Refining an antibody Fv against colicin

The target is a bacterial colicin: MIENKKKLPDWLRLCASLALLGEIYPNIRMVALKLVNKTLILRYYLDREPTEYDFDSIEVVEMEISSLTTRDEILHSNVECLYSNLPIGKLDYLDGAIYARREYNN

The starting antibody Fv, with each chain numbered sequentially, is: VH: DVQLVESGGGLVQPGGSRKLSCSASGFTLSKYSMHWVRQAPEKGLEWVAYISKVRDPTYYADTVKGRFTISRDDPKNTLFLQMTSLRSEDTAMYYCVRQIRISNDKVMDFWGQGTTLTVSS VL: DIVMTQATSSVPVTPGESVSISCRSSKSVDPEYARRNFYWFLQRPGQSPQLLIYRGSTRFSGVPDRFSGSGSGTAFTLTISRLEAEDVGVYYCMQSQFGQYTFGAGTKLELK

Structure prediction before any mutation:
Amino acid sequence: MIENKKKLPDWLRLCASLALLGEIYPNIRMVALKLVNKTLILRYYLDREPTEYDFDSIEVVEMEISSLTTRDEILHSNVECLYSNLPIGKLDYLDGAIYARREYNN
Amino acid sequence: DVQLVESGGGLVQPGGSRKLSCSASGFTLSKYSMHWVRQAPEKGLEWVAYISKVRDPTYYADTVKGRFTISRDDPKNTLFLQMTSLRSEDTAMYYCVRQIRISNDKVMDFWGQGTTLTVSS
Amino acid sequence: DIVMTQATSSVPVTPGESVSISCRSSKSVDPEYARRNFYWFLQRPGQSPQLLIYRGSTRFSGVPDRFSGSGSGTAFTLTISRLEAEDVGVYYCMQSQFGQYTFGAGTKLELK
């Protein structure tokens, strides 16, 4: 689990990081990715139940990644918005996280 | 009542231009991503274009890229397909299609009745 | 570049029978995620297409339970149990991907 970051290709980390510029908002706790057989999973962990705003926001990032990649790199994609109140260190990073919110207790 | 009514088809010469319209009623167009899908006579369905409800990113089938432009006029609740450099193979029934979200999934849930474009000399 | 193949173009049918329609994609992808991006549509004579199945097997609202979808990876099947006369028409599979949407050529069910 801890070594999931070794599985994300550098080109995907770059594309996703570029796609996230200006797209992070306070409710996003973590953005995690998985790439298996040219299928991308893009996941938001949120600090509240997902709304249409969250689904619209993750779709924009998905489309930005599409504009930066080819069908030989990514053929299918799925987005997921999930609420979680688990400690951030217990969230499933999938193949790697590209954003994690700094969380404080007070 | 949800409705999608396409218009603007008809007969056009090869190399010509045409703008199709899709008037939405019973819902707010700007809150939904939209598609154009076409069906040539005696043929199957072919996806043509997509416009996102957020920031209006657009995508096109390779067969129409560079010639067709999808757009919308939110105050008028109307979707458009601007077509240029028309070819005989663009002859088809053109459908305006709404996309909705069901949880983490997206589906083409509502299709208009279509408008026929004929490109012939 | 995904191609969706419906090998059978027409199937004569009789009300009450069970019928299966197949669709194959040209590329192998992860079975779970391929299924999530897979759809079935019906176009009845003289009508616009309508959605039947999404996520490979989930019936859209209002679709009778005699319609069922199955499959994963590159091979998908729509099964119609106890077919009714109103089920005639052309059935299209579709797969979505990054900013592209690809339909099969269609399989026509027509009364014998």
């Amino acid at each position: 689990m801890i070594e999931n970051k070794k599985k994300l290709p550098d080109w995907l980390r770059l594309c996703a990081s570029l796609a996230l510029l200006g797209e992070i908002y306070p409710n996003i706790r973590m953005v995690a990715l998985k790439l298996v057989n040219k299928t991308l999973i893009l996941r938001y962990y949120l600090d509240r139940e997902p709304t249409e705003y969250d689904f619209d926001s993750i779709e924009v990032v998905e489309m930005e990644i599409s504009s930066l990649t080819t069908r030989d790199e990514i053929l299918h994609s799925n987005v997921e918005c999930l609420y979680s109140n688990l400690p951030i260190g217990k969230l499933d990073y999938l193949d790697g996280a590209i954003y994690a919110r700094r969380e404080y207790n007070n | 009542d949800v409705q999608l009514v396409e218009s603007g088809g008809g007969l056009v010469q090869p190399g010509g231009s045409r703008k199709l319209s899709c008037s939405a009623s019973g819902f707010t167009l700007s809150k939904y991503s939209m598609h154009w899908v076409r069906q040539a006579p005696e043929k199957g369905l072919e996806w043509v274009a997509y416009i996102s409800k957020v920031r209006d990113p657009t995508y096109y089938a390779d067969t129409v890229k560079g010639r067709f432009t999808i757009s919308r006029d939110d105050p008028k609740n109307t979707l458009f397909l601007q077509m240029t450099s028309l070819r005989s193979e663009d002859t088809a029934m053109y459908y305006c299609v709404r996309q909705i979200r069901i949880s983490n999934d997206k589906v083409m849930d509502f299709w208009g009745q279509g408008t026929t474009l004929t490109v012939s000399s | 570049d995904i191609v969706m193949t419906q090998a059978t173009s027409s199937v004569p049918v009789t009300p009450g029978e069970s019928v299966s329609i197949s669709c194959r994609s040209s590329k192998s992808v992860d079975p779970e995620y391929a299924r999530r991006n897979f759809y079935w549509f019906l176009q009845r004579p003289g009508q616009s297409p309508q959605l039947l199945i999404y996520r490979g097997s989930t019936r859209f609202s209002g679709v009778p339970d005699r319609f069922s979808g199955s499959g994963s990876g590159t091979a998908f099947t729509l099964t119609i149990s106890r077919l009714e006369a109103e089920d005639v028409g052309v059935y299209y599979c579709m797969q979505s991907q990054f900013g592209q949407y690809t339909f099969g050529a269609g399989t026509k069910l027509e009364l014998k």

All structures and binding effects described here are computed predictions, and none has been measured.

Round 1. In CDR-L3, the backbone of light-chain S96 hydrogen-bonds to target H76, and light-chain Q100 rests against target R71. What does S96H+Q100D do?

Prediction: The pair comes out behind, so the starting Fv remains the working design. The model cannot place the variant reliably, leaving no contacts to show which substitution is responsible.

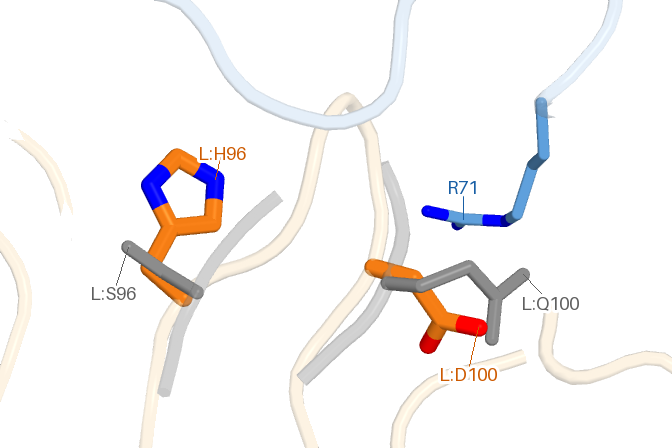
Light-chain S96H+Q100D near target R71, with old side chains in gray, new ones in orange and the target in blue. The close-ups each come from a single predicted structure, whose polar contacts are dashed; a bond that most other predictions lack is treated as absent in the text.

Round 2. Heavy-chain V54 in CDR-H2 lies against target D56 and V60, while light-chain G99 in CDR-L3 grazes target S66. How does V54I+G99L fare?

Prediction: It is expected to enhance affinity and becomes the working design. I54 meets D56, E59 and M63 on a target helix, while L99 finds no stable partner. The larger isoleucine may fit the helix better, but the two effects cannot be separated here.

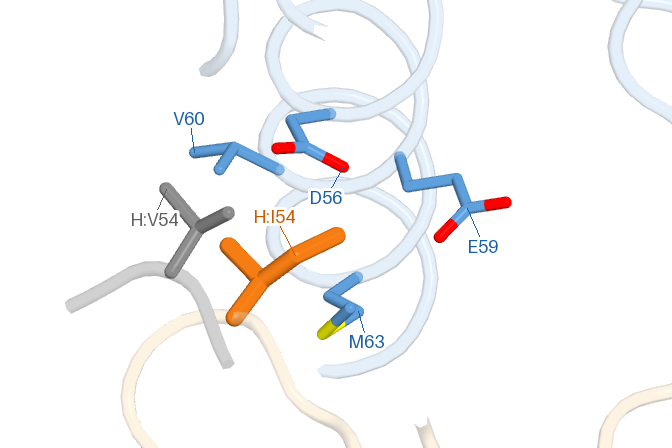
Heavy-chain V54I beside target D56, E59, V60 and M63.

Round 3. Heavy-chain Y59 in CDR-H2 brushes target M63, and light-chain F98 in CDR-L3 sits among target E62, S66 and I74 through S77. What follows from Y59R+F98S?

Prediction: The pair comes out about level and is not kept. R59 only grazes target S66, and S98 holds no lasting contact. Light-chain L99 settles against target L75, which may offset the loss of the aromatic ring.

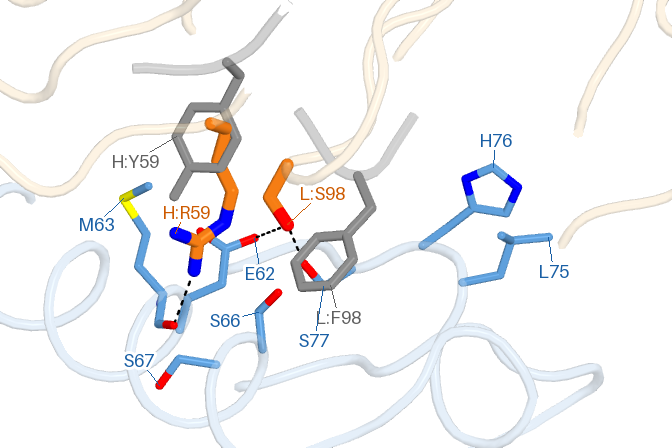
Heavy-chain Y59R and light-chain F98S with target E62, M63, S66, L75 and H76.

Round 4. Heavy-chain P57 in CDR-H2 touches target M63. Heavy-chain N104 in CDR-H3 lies against target F55 and E80 and hydrogen-bonds to the backbone of target C81. How does P57R+N104D compare?

Prediction: It is tolerated without a gain, and the working design stands. R57 forms salt bridges with target E23 and E64 and touches V60. D104 keeps only a faint contact with target F55, and light-chain R36 loses its salt bridge to target E80. The gains and losses may cancel.

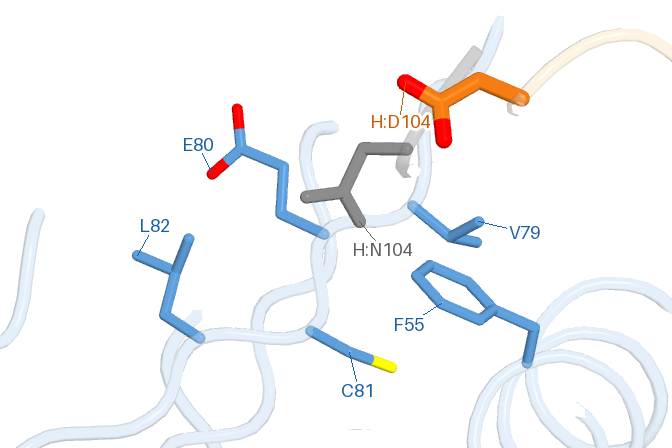
Heavy-chain N104D with target F55, E80 and C81.

Round 5. Heavy-chain I54 contacts target D56, E59 and M63, while heavy-chain N104 engages target F55, E80 and C81. What happens with I54V+N104L?

Prediction: The variant underperforms badly in silico and is dropped. No dependable binding pose emerges. Valine shortens the side chain facing the helix, and leucine's side chain cannot hydrogen-bond, so either could contribute.

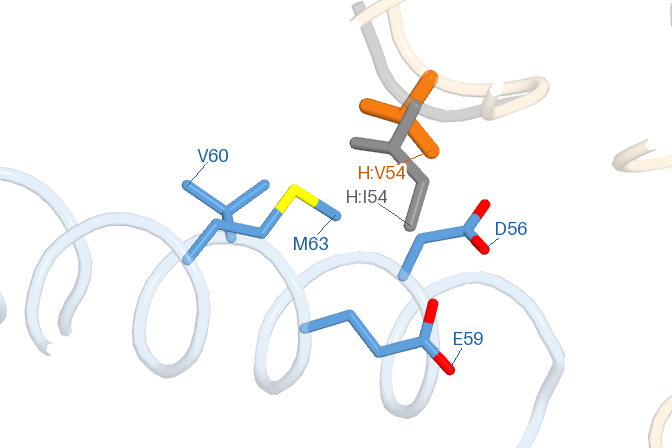
Heavy-chain I54V, overlaid on the working design's pose, with target D56, E59, V60 and M63.

Round 6. Light-chain S96 now has no stable target contact, and light-chain Q100 only skims target R71. What does S96R+Q100P bring?

Prediction: It outperforms the working design in silico and replaces it. R96 merely brushes target H76 and P100 has no steady partner, but the antibody shifts on the target. Heavy-chain K53 gains a salt bridge to target E59 as heavy-chain K106 loses one, and heavy-chain D56 and T58 reach target M63 and R71, respectively. The benefit may be indirect, perhaps through a reshaped CDR-L3, and belongs to the pair.

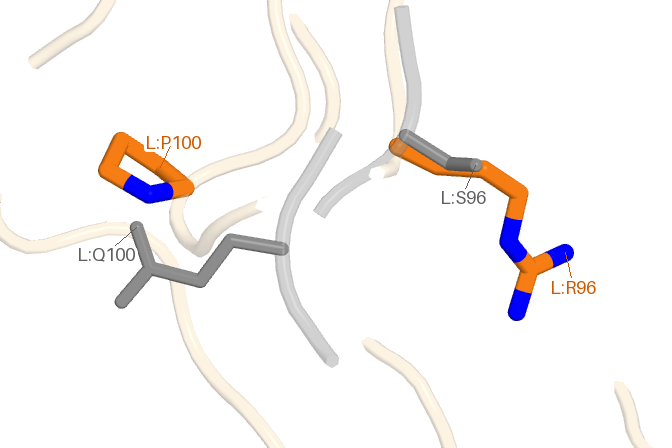
Light-chain S96R+Q100P, with the previous binder overlaid on the new pose.

Round 7. Heavy-chain R101 in CDR-H3 forms a salt bridge with target E52 and leans on target F55. Light-chain F98 now touches target N37 and T39. How does R101M+F98E fare?

Prediction: By the model, it is far less likely to bind, and it is set aside. Its placement is uncertain. Removing a positive charge and adding a negative one may both suit this acidic surface poorly.

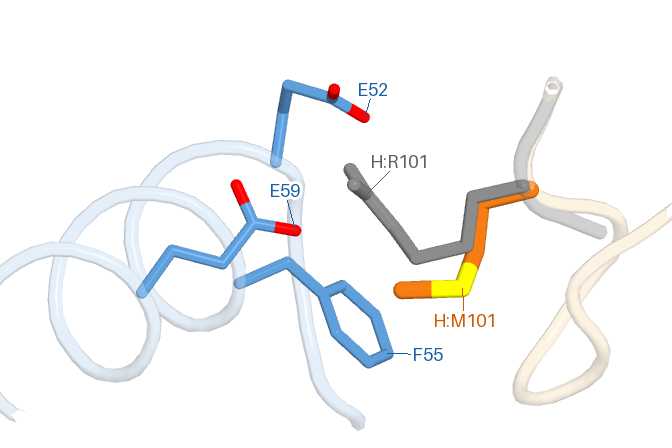
Heavy-chain R101M, overlaid on the working design's pose, with target E52, F55 and E59.

Round 8. Light-chain L99 now rests against target L75 and H76. What does L99G, a return to the starting residue, do?

Prediction: It comes out far behind, so leucine stays. Glycine makes no lasting contact, and the antibody shifts again, losing the heavy-chain contacts gained in round 6. Leucine's nonpolar bulk probably helps hold that arrangement in place.

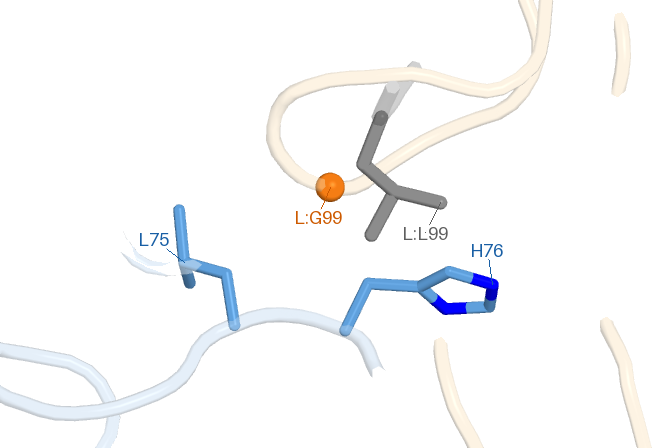
Light-chain L99G beside target L75 and H76.

Round 9. Heavy-chain D56 in CDR-H2 touches target M63 and hydrogen-bonds to target S66. What comes of reversing its charge with D56R?

Prediction: The substitution is advantageous in the model and joins the working design. R56 keeps the contact with target M63 but loses the hydrogen bond, so contacts alone do not explain the gain. A positive charge may simply be more welcome near an acidic helix.

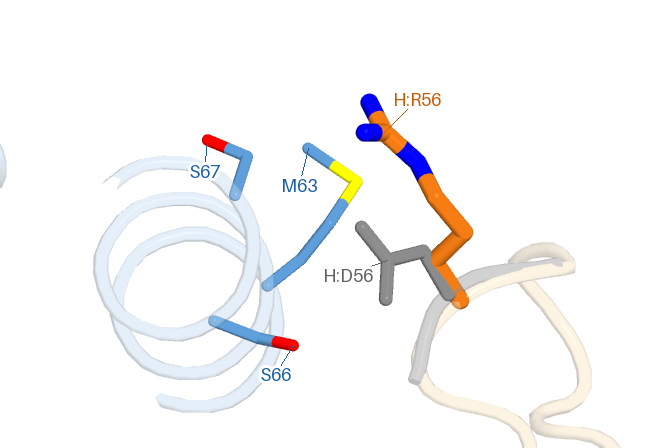
Heavy-chain D56R with target M63, S66 and S67.

Round 10. Light-chain Y33 in CDR-L1 lies against target I41 and hydrogen-bonds to target N78. Light-chain Y101 in CDR-L3 both presses against and hydrogen-bonds to target H76. How does Y33F+Y101H compare?

Prediction: It is expected to reduce affinity sharply and is not adopted. F33 still touches target I41 and N78, while H101 hardly reaches target H76. Both hydrogen bonds are gone, and this round cannot say which loss matters more.

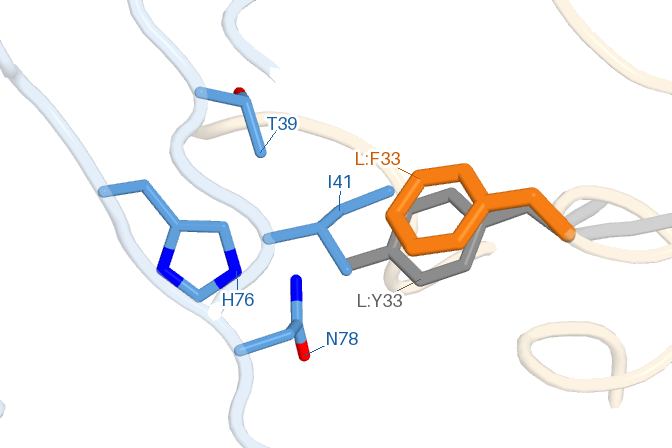
Light-chain Y33F with target T39, I41, H76 and N78.

Round 11. Heavy-chain N104 still contacts target F55, E80 and the C81 backbone, while light-chain R96 grazes target H76. What follows from N104V+R96Q?

Prediction: The pair is strongly damaging in the model, and the working design is unchanged. No reliable pose is found. Valine may forfeit the hydrogen bond to target C81, or glutamine may unsettle CDR-L3.

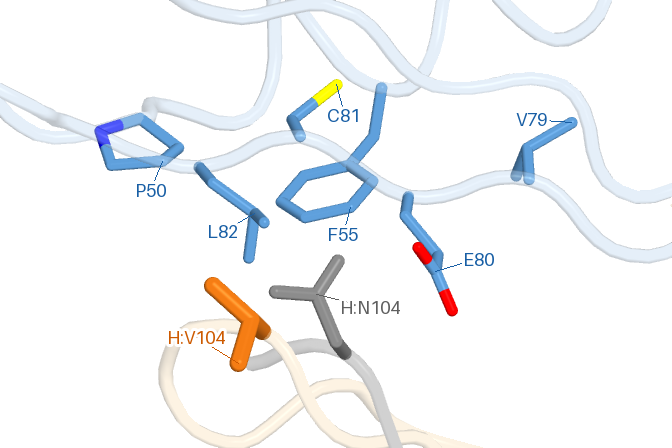
Heavy-chain N104V with target F55, V79, E80 and C81.

Round 12. Heavy-chain R56 rests on target M63, and heavy-chain K106 in CDR-H3 just reaches target V79. What does R56N+K106G do?

Prediction: It falls far behind and is discarded. The model settles on no clear pose. The old contacts seem too modest to explain this, but lost positive charge or a more flexible CDR-H3 might.

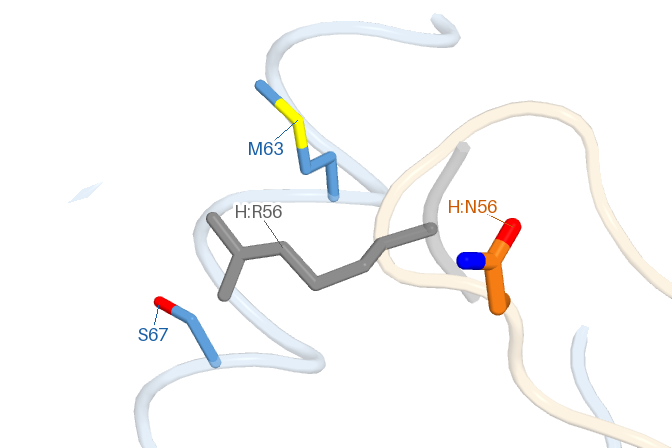
Heavy-chain R56N beside target M63 and S67.

Round 13. Light-chain Y33 retains its contact with target I41 and its hydrogen bond to target N78. How does Y33M fare?

Prediction: It is about as likely to bind, by the model, and tyrosine stays. M33 touches target I41 and E80 only lightly, suggesting that neither the ring nor its hydrogen bond is essential.

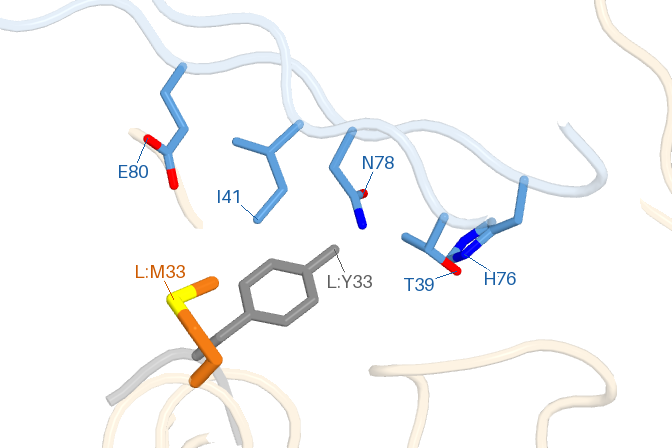
Light-chain Y33M with target I41, N78 and E80.

Round 14. Heavy-chain R101 pairs with target E52 and lies against target F55. What happens with R101S?

Prediction: It underperforms severely in silico, so arginine is retained. The variant cannot be placed with confidence. Serine lacks both reach and charge. Since the long but neutral methionine was also part of a large setback, the salt bridge probably matters.

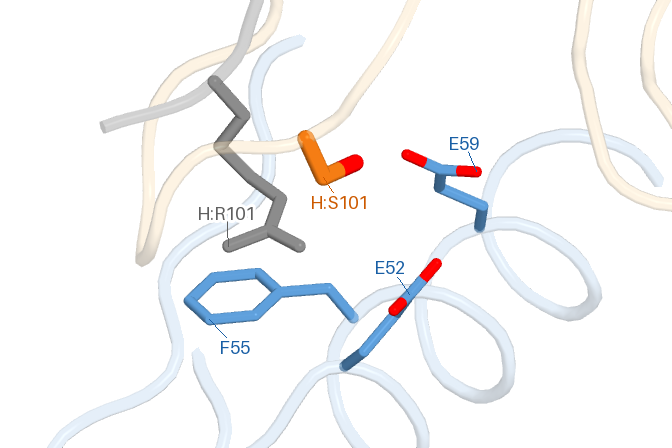
Heavy-chain R101S with target E52, F55 and E59.

Round 15. Light-chain Y101 holds target H76 through packing and a hydrogen bond. What does Y101H do on its own?

Prediction: It is expected to reduce affinity greatly and is not kept. The shorter histidine only skims target H76, and new contacts from heavy-chain D62 and K65 to target R71 do not compensate. This substitution alone could account for round 10.

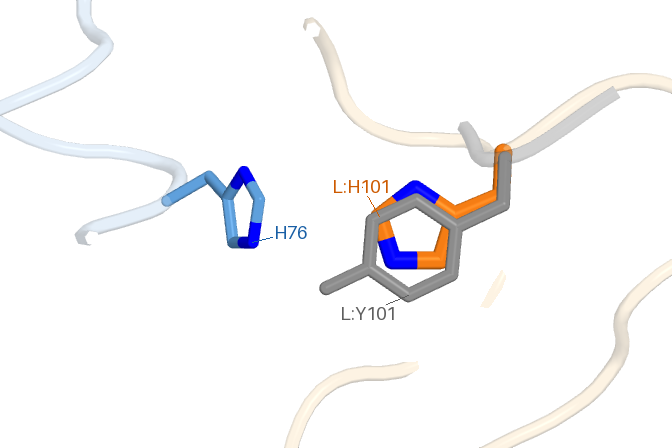
Light-chain Y101H beside target H76.

Round 16. With light-chain Y101 still packed against and bonded to target H76, how does Y101V compare?

Prediction: It comes out far behind, and tyrosine remains. Valine has no stable target contact, and heavy-chain Y59 also loses its packing against target H76 and its hydrogen bonds to target S77. Y101 therefore seems to support a patch shared by both antibody chains.

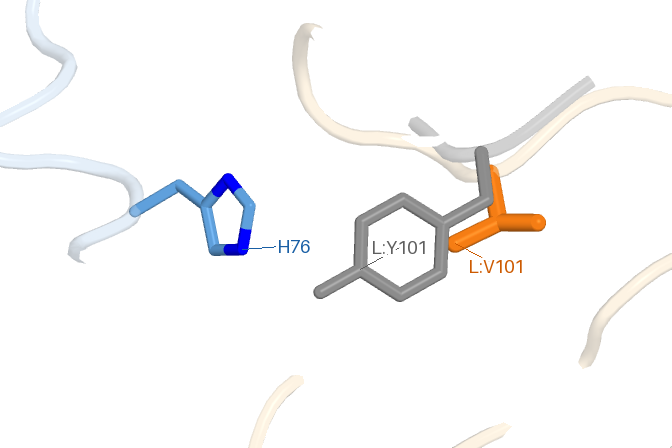
Light-chain Y101V beside target H76.

The best design is the working design from round 9, carrying heavy-chain V54I+D56R and light-chain S96R+G99L+Q100P. It comes out far ahead of the start in the prediction, with a confidently modelled interface.

Its sequence is: VH: DVQLVESGGGLVQPGGSRKLSCSASGFTLSKYSMHWVRQAPEKGLEWVAYISKIRRPTYYADTVKGRFTISRDDPKNTLFLQMTSLRSEDTAMYYCVRQIRISNDKVMDFWGQGTTLTVSS VL: DIVMTQATSSVPVTPGESVSISCRSSKSVDPEYARRNFYWFLQRPGQSPQLLIYRGSTRFSGVPDRFSGSGSGTAFTLTISRLEAEDVGVYYCMQRQFLPYTFGAGTKLELK

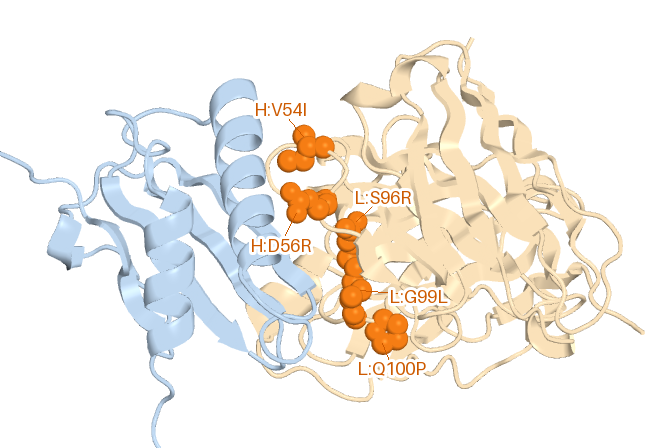
The final complex, with the target in pale blue, the binder in pale orange and the side chains that differ from the start as orange spheres.

Along the target's acidic helix, the predictions favor long, positively charged side chains alongside nonpolar packing. Heavy-chain R101 engages target E52 and F55, and heavy-chain R56, against target M63, is preferred to aspartate. Heavy-chain K53 forms salt bridges with target E52, D56 and E59, and heavy-chain I54 covers target E59, V60 and M63, although neither position is tested alone.

Around target L75 through S77, the predictions favor a bulky nonpolar residue such as leucine at light-chain 99 and tyrosine's hydrogen-bonding ring at light-chain 101, with heavy-chain Y59 binding the same patch. A polar residue at heavy-chain 104, facing the target C81 backbone, also looks preferable, though the evidence comes only from paired substitutions. Light-chain 33 is more forgiving and accepts methionine.

The predictions argue against shrinking light-chain L99 or Y101, removing positive charge from the heavy-chain loops and, less certainly, putting a nonpolar side chain at heavy-chain 104.